# Mutating a nanobody against a RelE/StbE family toxin

The starting design is a 116-residue nanobody that sits across a mostly helical face of a bacterial type II toxin-antitoxin mRNA interferase of the RelE/StbE family.

Target: MTRVDLSPIKKELYKLPSFIILKLYRWIDGVEKDGIEEMRKIPGFHDEPLKGKRSGTRSIRLNRSYRAIYSEHSENDLEIICIEEVNKHEY

Starting nanobody: QVQLVESGGGLVQPGGRLRLSCAASGFTSSIKMVQWYRQSPGTERELVAAIELRYGWIDYGDSVKGRFTISRDNAKTTVYLEMNSLKPEDTATYYCSAITRSGVYWGRGTQVTVSS

Structure prediction before any mutation:
Amino acid sequence: MTRVDLSPIKKELYKLPSFIILKLYRWIDGVEKDGIEEMRKIPGFHDEPLKGKRSGTRSIRLNRSYRAIYSEHSENDLEIICIEEVNKHEY
Amino acid sequence: QVQLVESGGGLVQPGGRLRLSCAASGFTSSIKMVQWYRQSPGTERELVAAIELRYGWIDYGDSVKGRFTISRDNAKTTVYLEMNSLKPEDTATYYCSAITRSGVYWGRGTQVTVSS
């Protein structure tokens, strides 16, 4: 069973444009329904691992301007996908 | 796929109170977040309050914190905005919106006028 945890972005969630919030929830729903491995097969999200100081996390593109950074954790039989950040594109 | 109907607006004196309702119909199970906005003539829409339905997280615009309360009735898929200590500057058309899997939907608005 896979659950997505949005707690790290609680404070920023309402500052996001509505269409970004919509896109994020579409991804969240897909992850919880089909699992993270199936969601990584969707080319439009450009899911890729991050390196360096963010090693162990991955990013997806919500649109050309916004990305979400997430990490994966296991707790017993529960997979937890934690959304660490949502950022407007680095220049 | 989702229709939103606001109600509860009206004319009220300064210091008064009103309760707005945003009644949702259609594919209401798809709703992720409900927001209240307001707009006065000549201004941009201002976020007033929001409720995120997955966790029940709530946030308010700075100008209404402590005076307004957002809440919901899951059985009726209705979101409320309780407005207390109303001021003339709260005069605006109030709109609810719903962010869903399928899109962002808006109600037609309800007028709130705070005047002596």

Numbering is sequential along each chain, with no antibody scheme applied. In CDR1, K32 pairs with target D29, and M33 lies against target L13, Y14 and I21. CDR2 reaches the target's V4 and L6 as well as Y14, Y25 and E32, while CDR3 spans target S18 to D29. All structures and binding outcomes here are computed, and none is measured.

## Step 1: R54L and V104Y

This pair is expected to reduce affinity sharply relative to the start. In CDR2, R54 hydrogen-bonds to the target's V4 backbone and forms a salt bridge with its E32, and a leucine side chain can do neither. Tyrosine also adds bulk in CDR3 beside target S18. The variant has no reliable pose, so either mutation could be responsible.

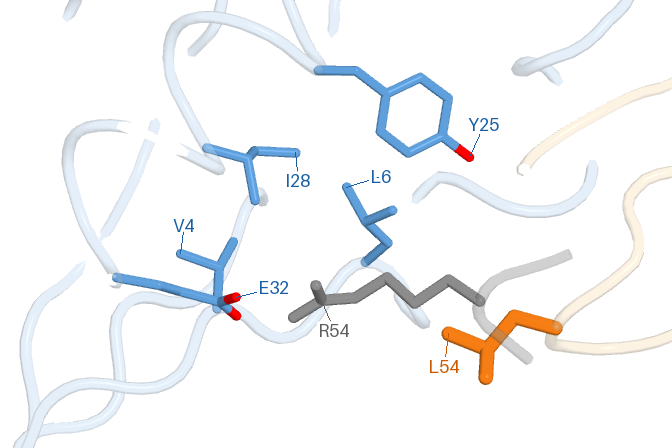
R54L near target V4, L6 and E32, with the old side chain gray, the new one orange and target residues blue. Only one of the repeated predictions is pictured each time, with dashes for its possible hydrogen bonds; the text counts only contacts that most of the models share.

## Step 2: E52Y

A large drop in affinity is expected from this single mutation. The CDR2 glutamate rests against target Y25 and hydrogen-bonds to it. Tyrosine may be too bulky to keep that arrangement, though the resulting complex is too uncertain to show why.

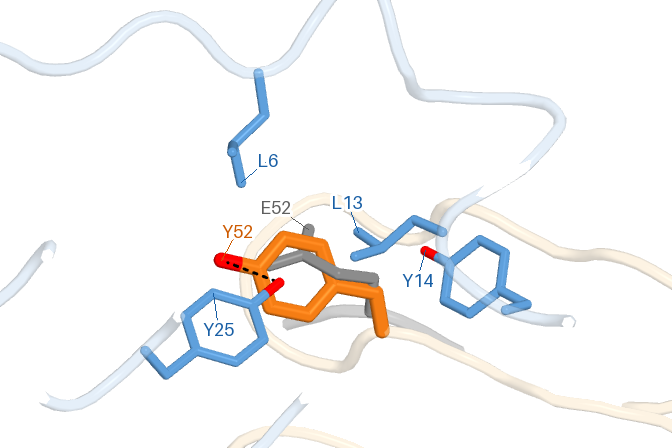
E52Y among target L6, L13, Y14 and Y25.

## Step 3: V104I

V104I is expected to enhance affinity, making this the best design so far. Valine touches target S18, and isoleucine keeps that contact while also reaching target L22. The extra carbon plausibly improves hydrophobic packing against the helix.

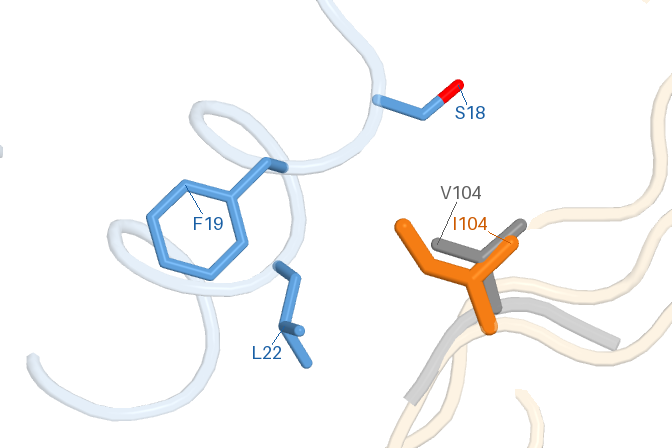
V104I beside target S18, F19 and L22.

## Step 4: A50G and E52Y

Together these are expected to reduce affinity greatly. Glycine removes the CDR2 methyl group that meets target Y14, and the glutamate's bond to target Y25 is given up again. No dependable pose emerges, so any room that glycine frees does not appear to rescue the tyrosine.

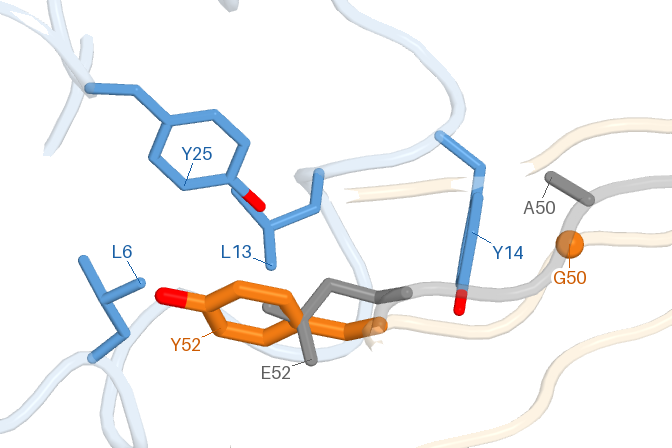
E52Y and A50G near target L13, Y14 and Y25.

## Step 5: R54N, W57Q and S102W

Expected affinity falls steeply with this trio. Asparagine cannot keep the salt bridge to target E32, and glutamine replaces the CDR2 tryptophan that covers target L6, S7, K10 and L13. In CDR3, a large ring replaces a serine that only grazes target R26. With no trustworthy pose, the effects cannot be separated.

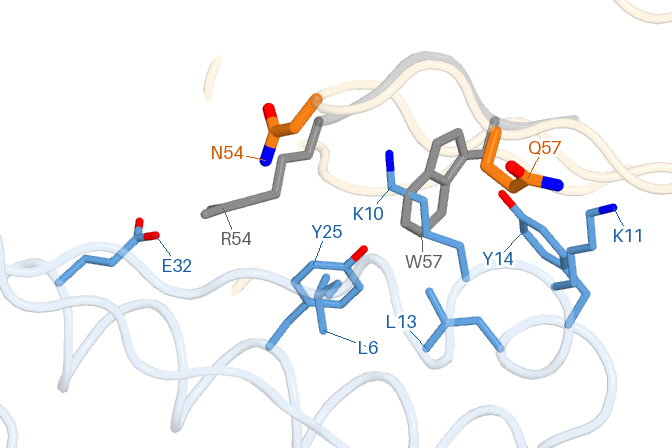
W57Q and R54N near target L6, K10, L13 and E32.

## Step 6: W57E and R101F

These two are expected to reduce affinity by a wide margin. E57 gains a salt bridge to target K10 but loses the tryptophan's contacts with target L6, S7 and L13, and binder R54 also leaves L6. In CDR3, F101 keeps the backbone hydrogen bond to target R26 and leans on that residue. An exposed charge pair is probably poor compensation for so much lost packing.

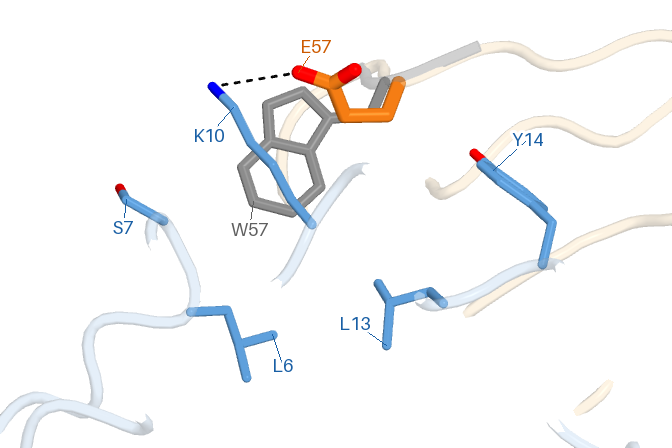
W57E beside target L6, S7, K10 and L13.

## Step 7: R54D and I104V

Affinity is expected to be much lower with this combination. D54 makes no lasting target contact and puts a negative charge where arginine paired with target E32. Binder Q35 also loses its hydrogen bond to target S18, and binder E52 its packing against target Y25. The restored V104 touches both S18 and L22 here, so suspicion falls mainly on R54D.

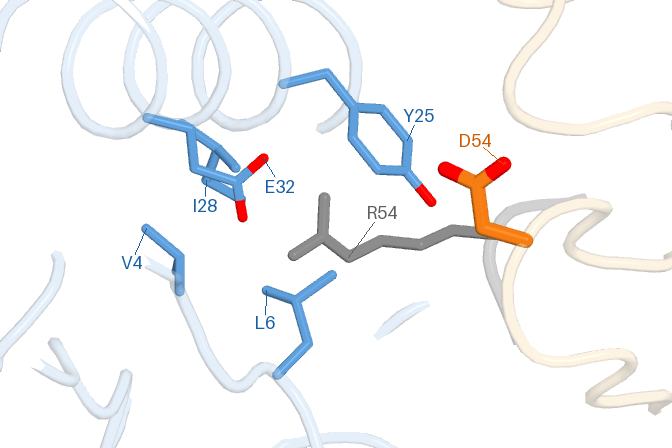
R54D near target V4, L6 and E32.

## Step 8: W57G and R101K

The expected result is a major reduction in affinity. Lysine preserves the charge at 101, where the hydrogen bond to target R26 involves backbone. Glycine strips away the whole ring covering target L6 and K10, which seems the likelier cause, but the model cannot place this variant reliably.

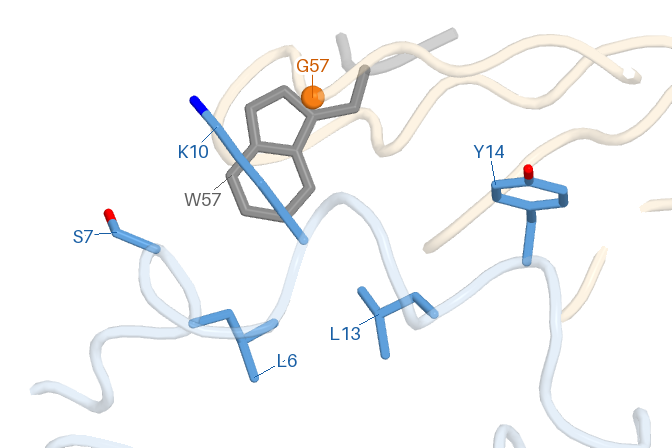
W57G near target L6, S7, K10 and L13.

## Step 9: K32R, R54V and Y55F

This set is expected to reduce affinity severely. Arginine could in principle still pair with target D29. Valine, however, cannot bridge to target E32, and phenylalanine lacks the hydroxyl that CDR2's Y55 offers to the target's V4 and L6 backbone. The pose is uncertain, so these explanations remain inferences.

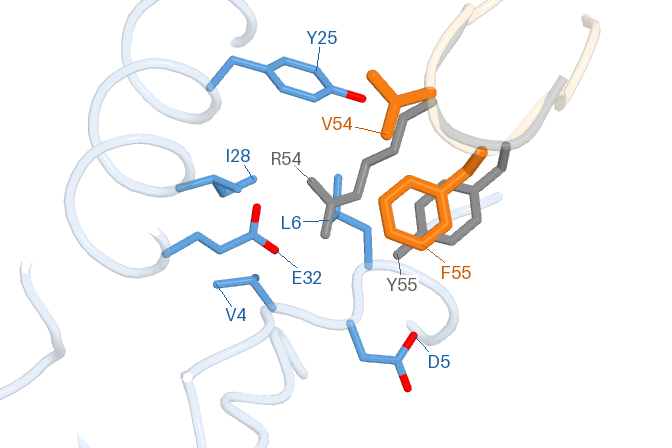
Y55F and R54V, laid onto the earlier design's pose, near target V4, L6 and E32.

## Step 10: M33V, R101D and I104H

Here a heavy loss of affinity is expected. Valine shortens the side chain reaching target L13, Y14 and I21. Aspartate brings negative charge near target D29, and histidine puts a polar ring against target L22. Any of these could matter, and there is no credible pose to decide among them.

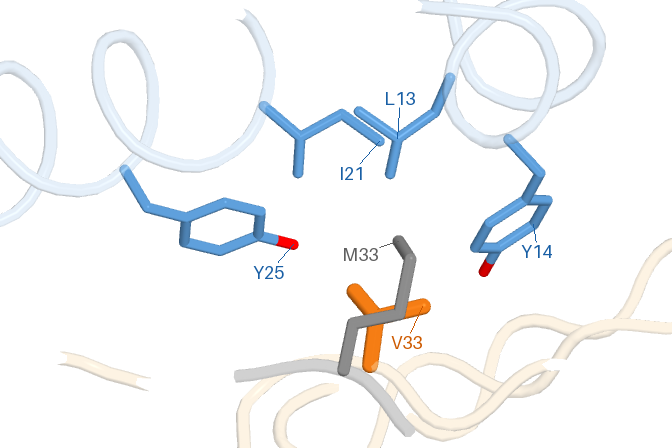
M33V among target L13, Y14, I21 and Y25.

## Step 11: Q35M and Y55F

These mutations are expected to reduce affinity. Methionine only brushes target S18, where CDR1's glutamine made a hydrogen bond. F55 stays against target L6 but loses the bonds to the V4 and L6 backbone. Binder M33 gains contact with target Y25, while binder R54 loses L6. Both mutations remove hydrogen bonds, and both may contribute.

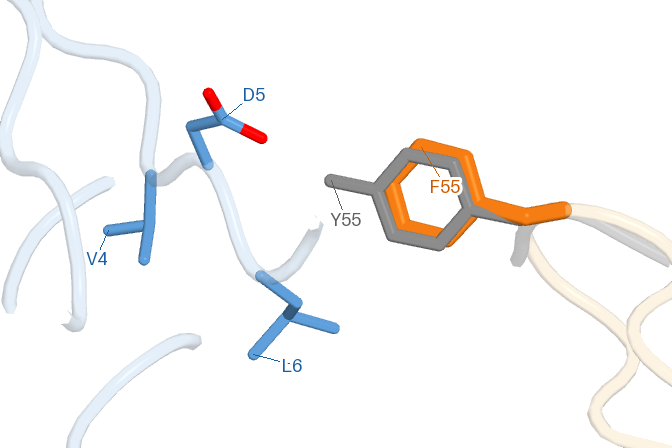
Y55F beside target V4, D5 and L6.

## Step 12: S102D

S102D is expected to leave affinity about unchanged. Aspartate might seem a natural partner for target R26, but like serine it only skims that residue. The mutation is not carried forward.

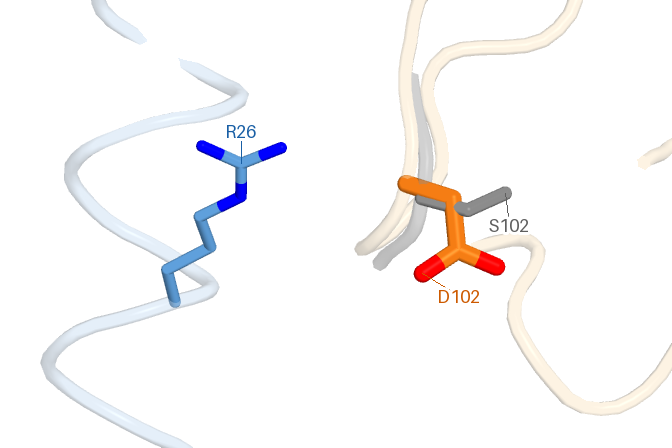
S102D near target R26.

## Step 13: I58T, R101S and S102L

This combination is expected to enhance affinity and becomes the best design so far. S101 retains the backbone hydrogen bond to target R26, nestles against target Y25 and R26, and hydrogen-bonds to target D29. In CDR2, T58 gives up a faint contact with target Y14, while L102 sits loosely by target L22 and R26. The serine's close fit is the most visible gain, though it is never tested alone.

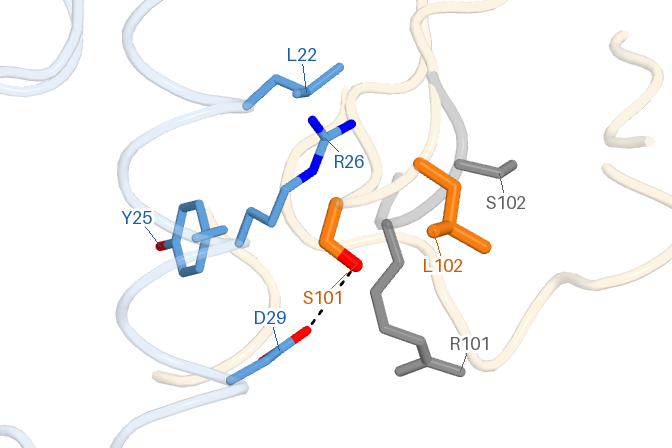
R101S and S102L near target L22, Y25, R26 and D29.

## Step 14: K32I and R54I

Expected affinity drops dramatically with this pair. Both isoleucines touch target Y25, but the salt bridges to target D29 and E32 vanish, as does the bond to the target's V4 backbone. Binder S101 also loses its packing and its bond to D29. Removing R54 relieves a close approach to the like-charged target R3, apparently too little to offset these losses.

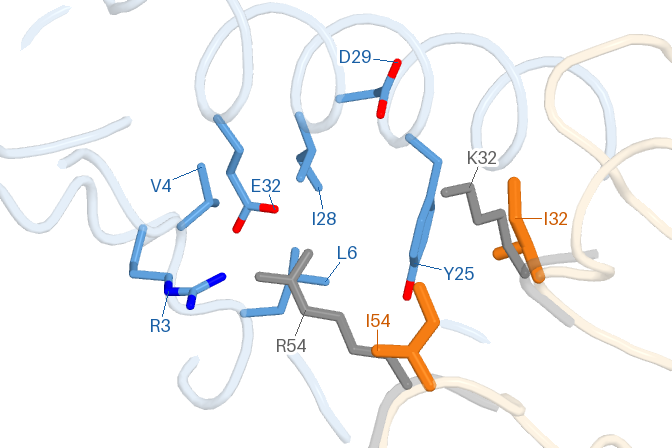
R54I and K32I near target R3, V4, Y25, D29 and E32.

## Step 15: L102A and G103E

The pair is expected to enhance affinity, and both mutations join the best design so far. Position 102 remains marginal to target L22 and R26, and position 103 to L22, so the contacts do not explain the gain.

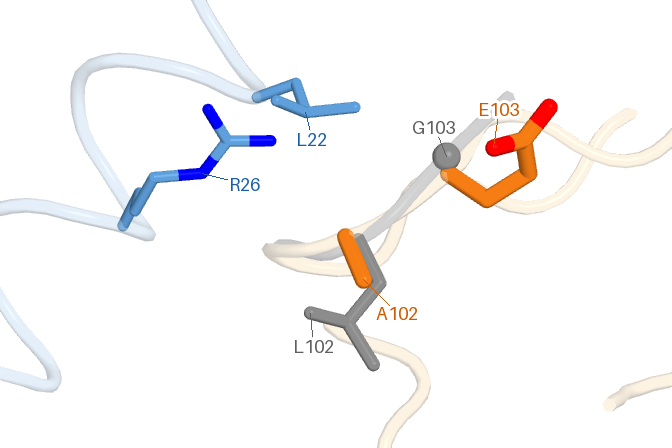
L102A and G103E near target L22 and R26.

## Step 16: T58L, I99L and S101G

A large reduction in affinity is expected from these three. L58 stays peripheral to target Y14. In CDR3, L99 keeps isoleucine's contacts with target S18, I21 and L22 and adds Y25. G101 keeps only the backbone bond to target R26, while binder E52 gains a backbone bond to target Y14. Losing the serine's packing and its bond to target D29 is a plausible cause, but the leucines may contribute.

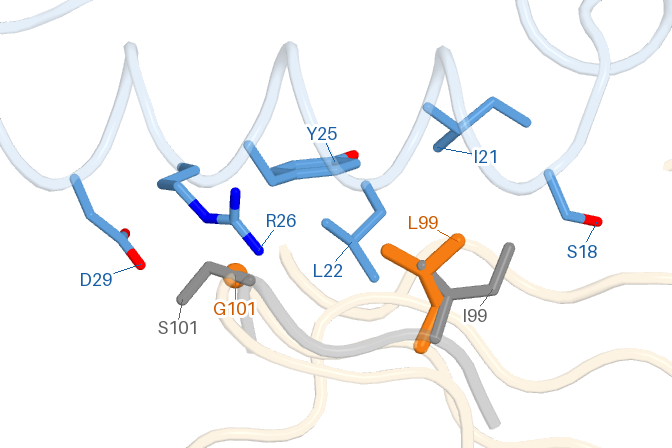
I99L and S101G among target I21, L22, Y25, R26 and D29.

## The final design

The best design overall comes from step 15 and carries I58T, R101S, S102A, G103E and V104I. Its interface is modelled with confidence, and its expected affinity is far higher than the start's.

Final nanobody: QVQLVESGGGLVQPGGRLRLSCAASGFTSSIKMVQWYRQSPGTERELVAAIELRYGWTDYGDSVKGRFTISRDNAKTTVYLEMNSLKPEDTATYYCSAITSAEIYWGRGTQVTVSS

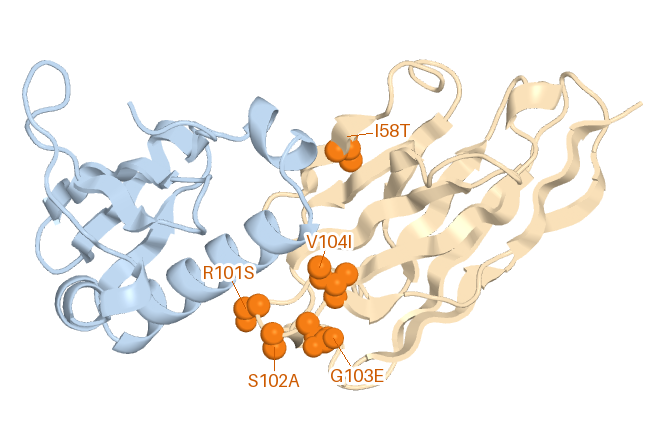
The final complex, with the target pale blue, the binder pale orange and side chains that differ from the start as orange spheres.

## What this target wants from a binder

The predictions favor hydrophobic cover for the target's L13, Y14, I21 and L22, supplied by binder M33, A50, I99 and I104, with W57 over target L6 and K10. They favor positive side chains at binder 32 and 54, facing target D29 and E32. Hydrogen-bonding groups complete the fit: binder E52 to target Y25, Y55 to the L6 backbone, Q35 and framework Y37 to S18, and a small serine at 101 to D29.

The predictions disfavor tyrosine at binder 52. Every variant that replaces R54 or W57, or removes the Y55 hydroxyl, also fares worse, although those changes always come with others. The room for variation appears to lie in CDR3, at 101 to 104, and the loosely engaged position 102 accepts small, acidic and hydrophobic side chains.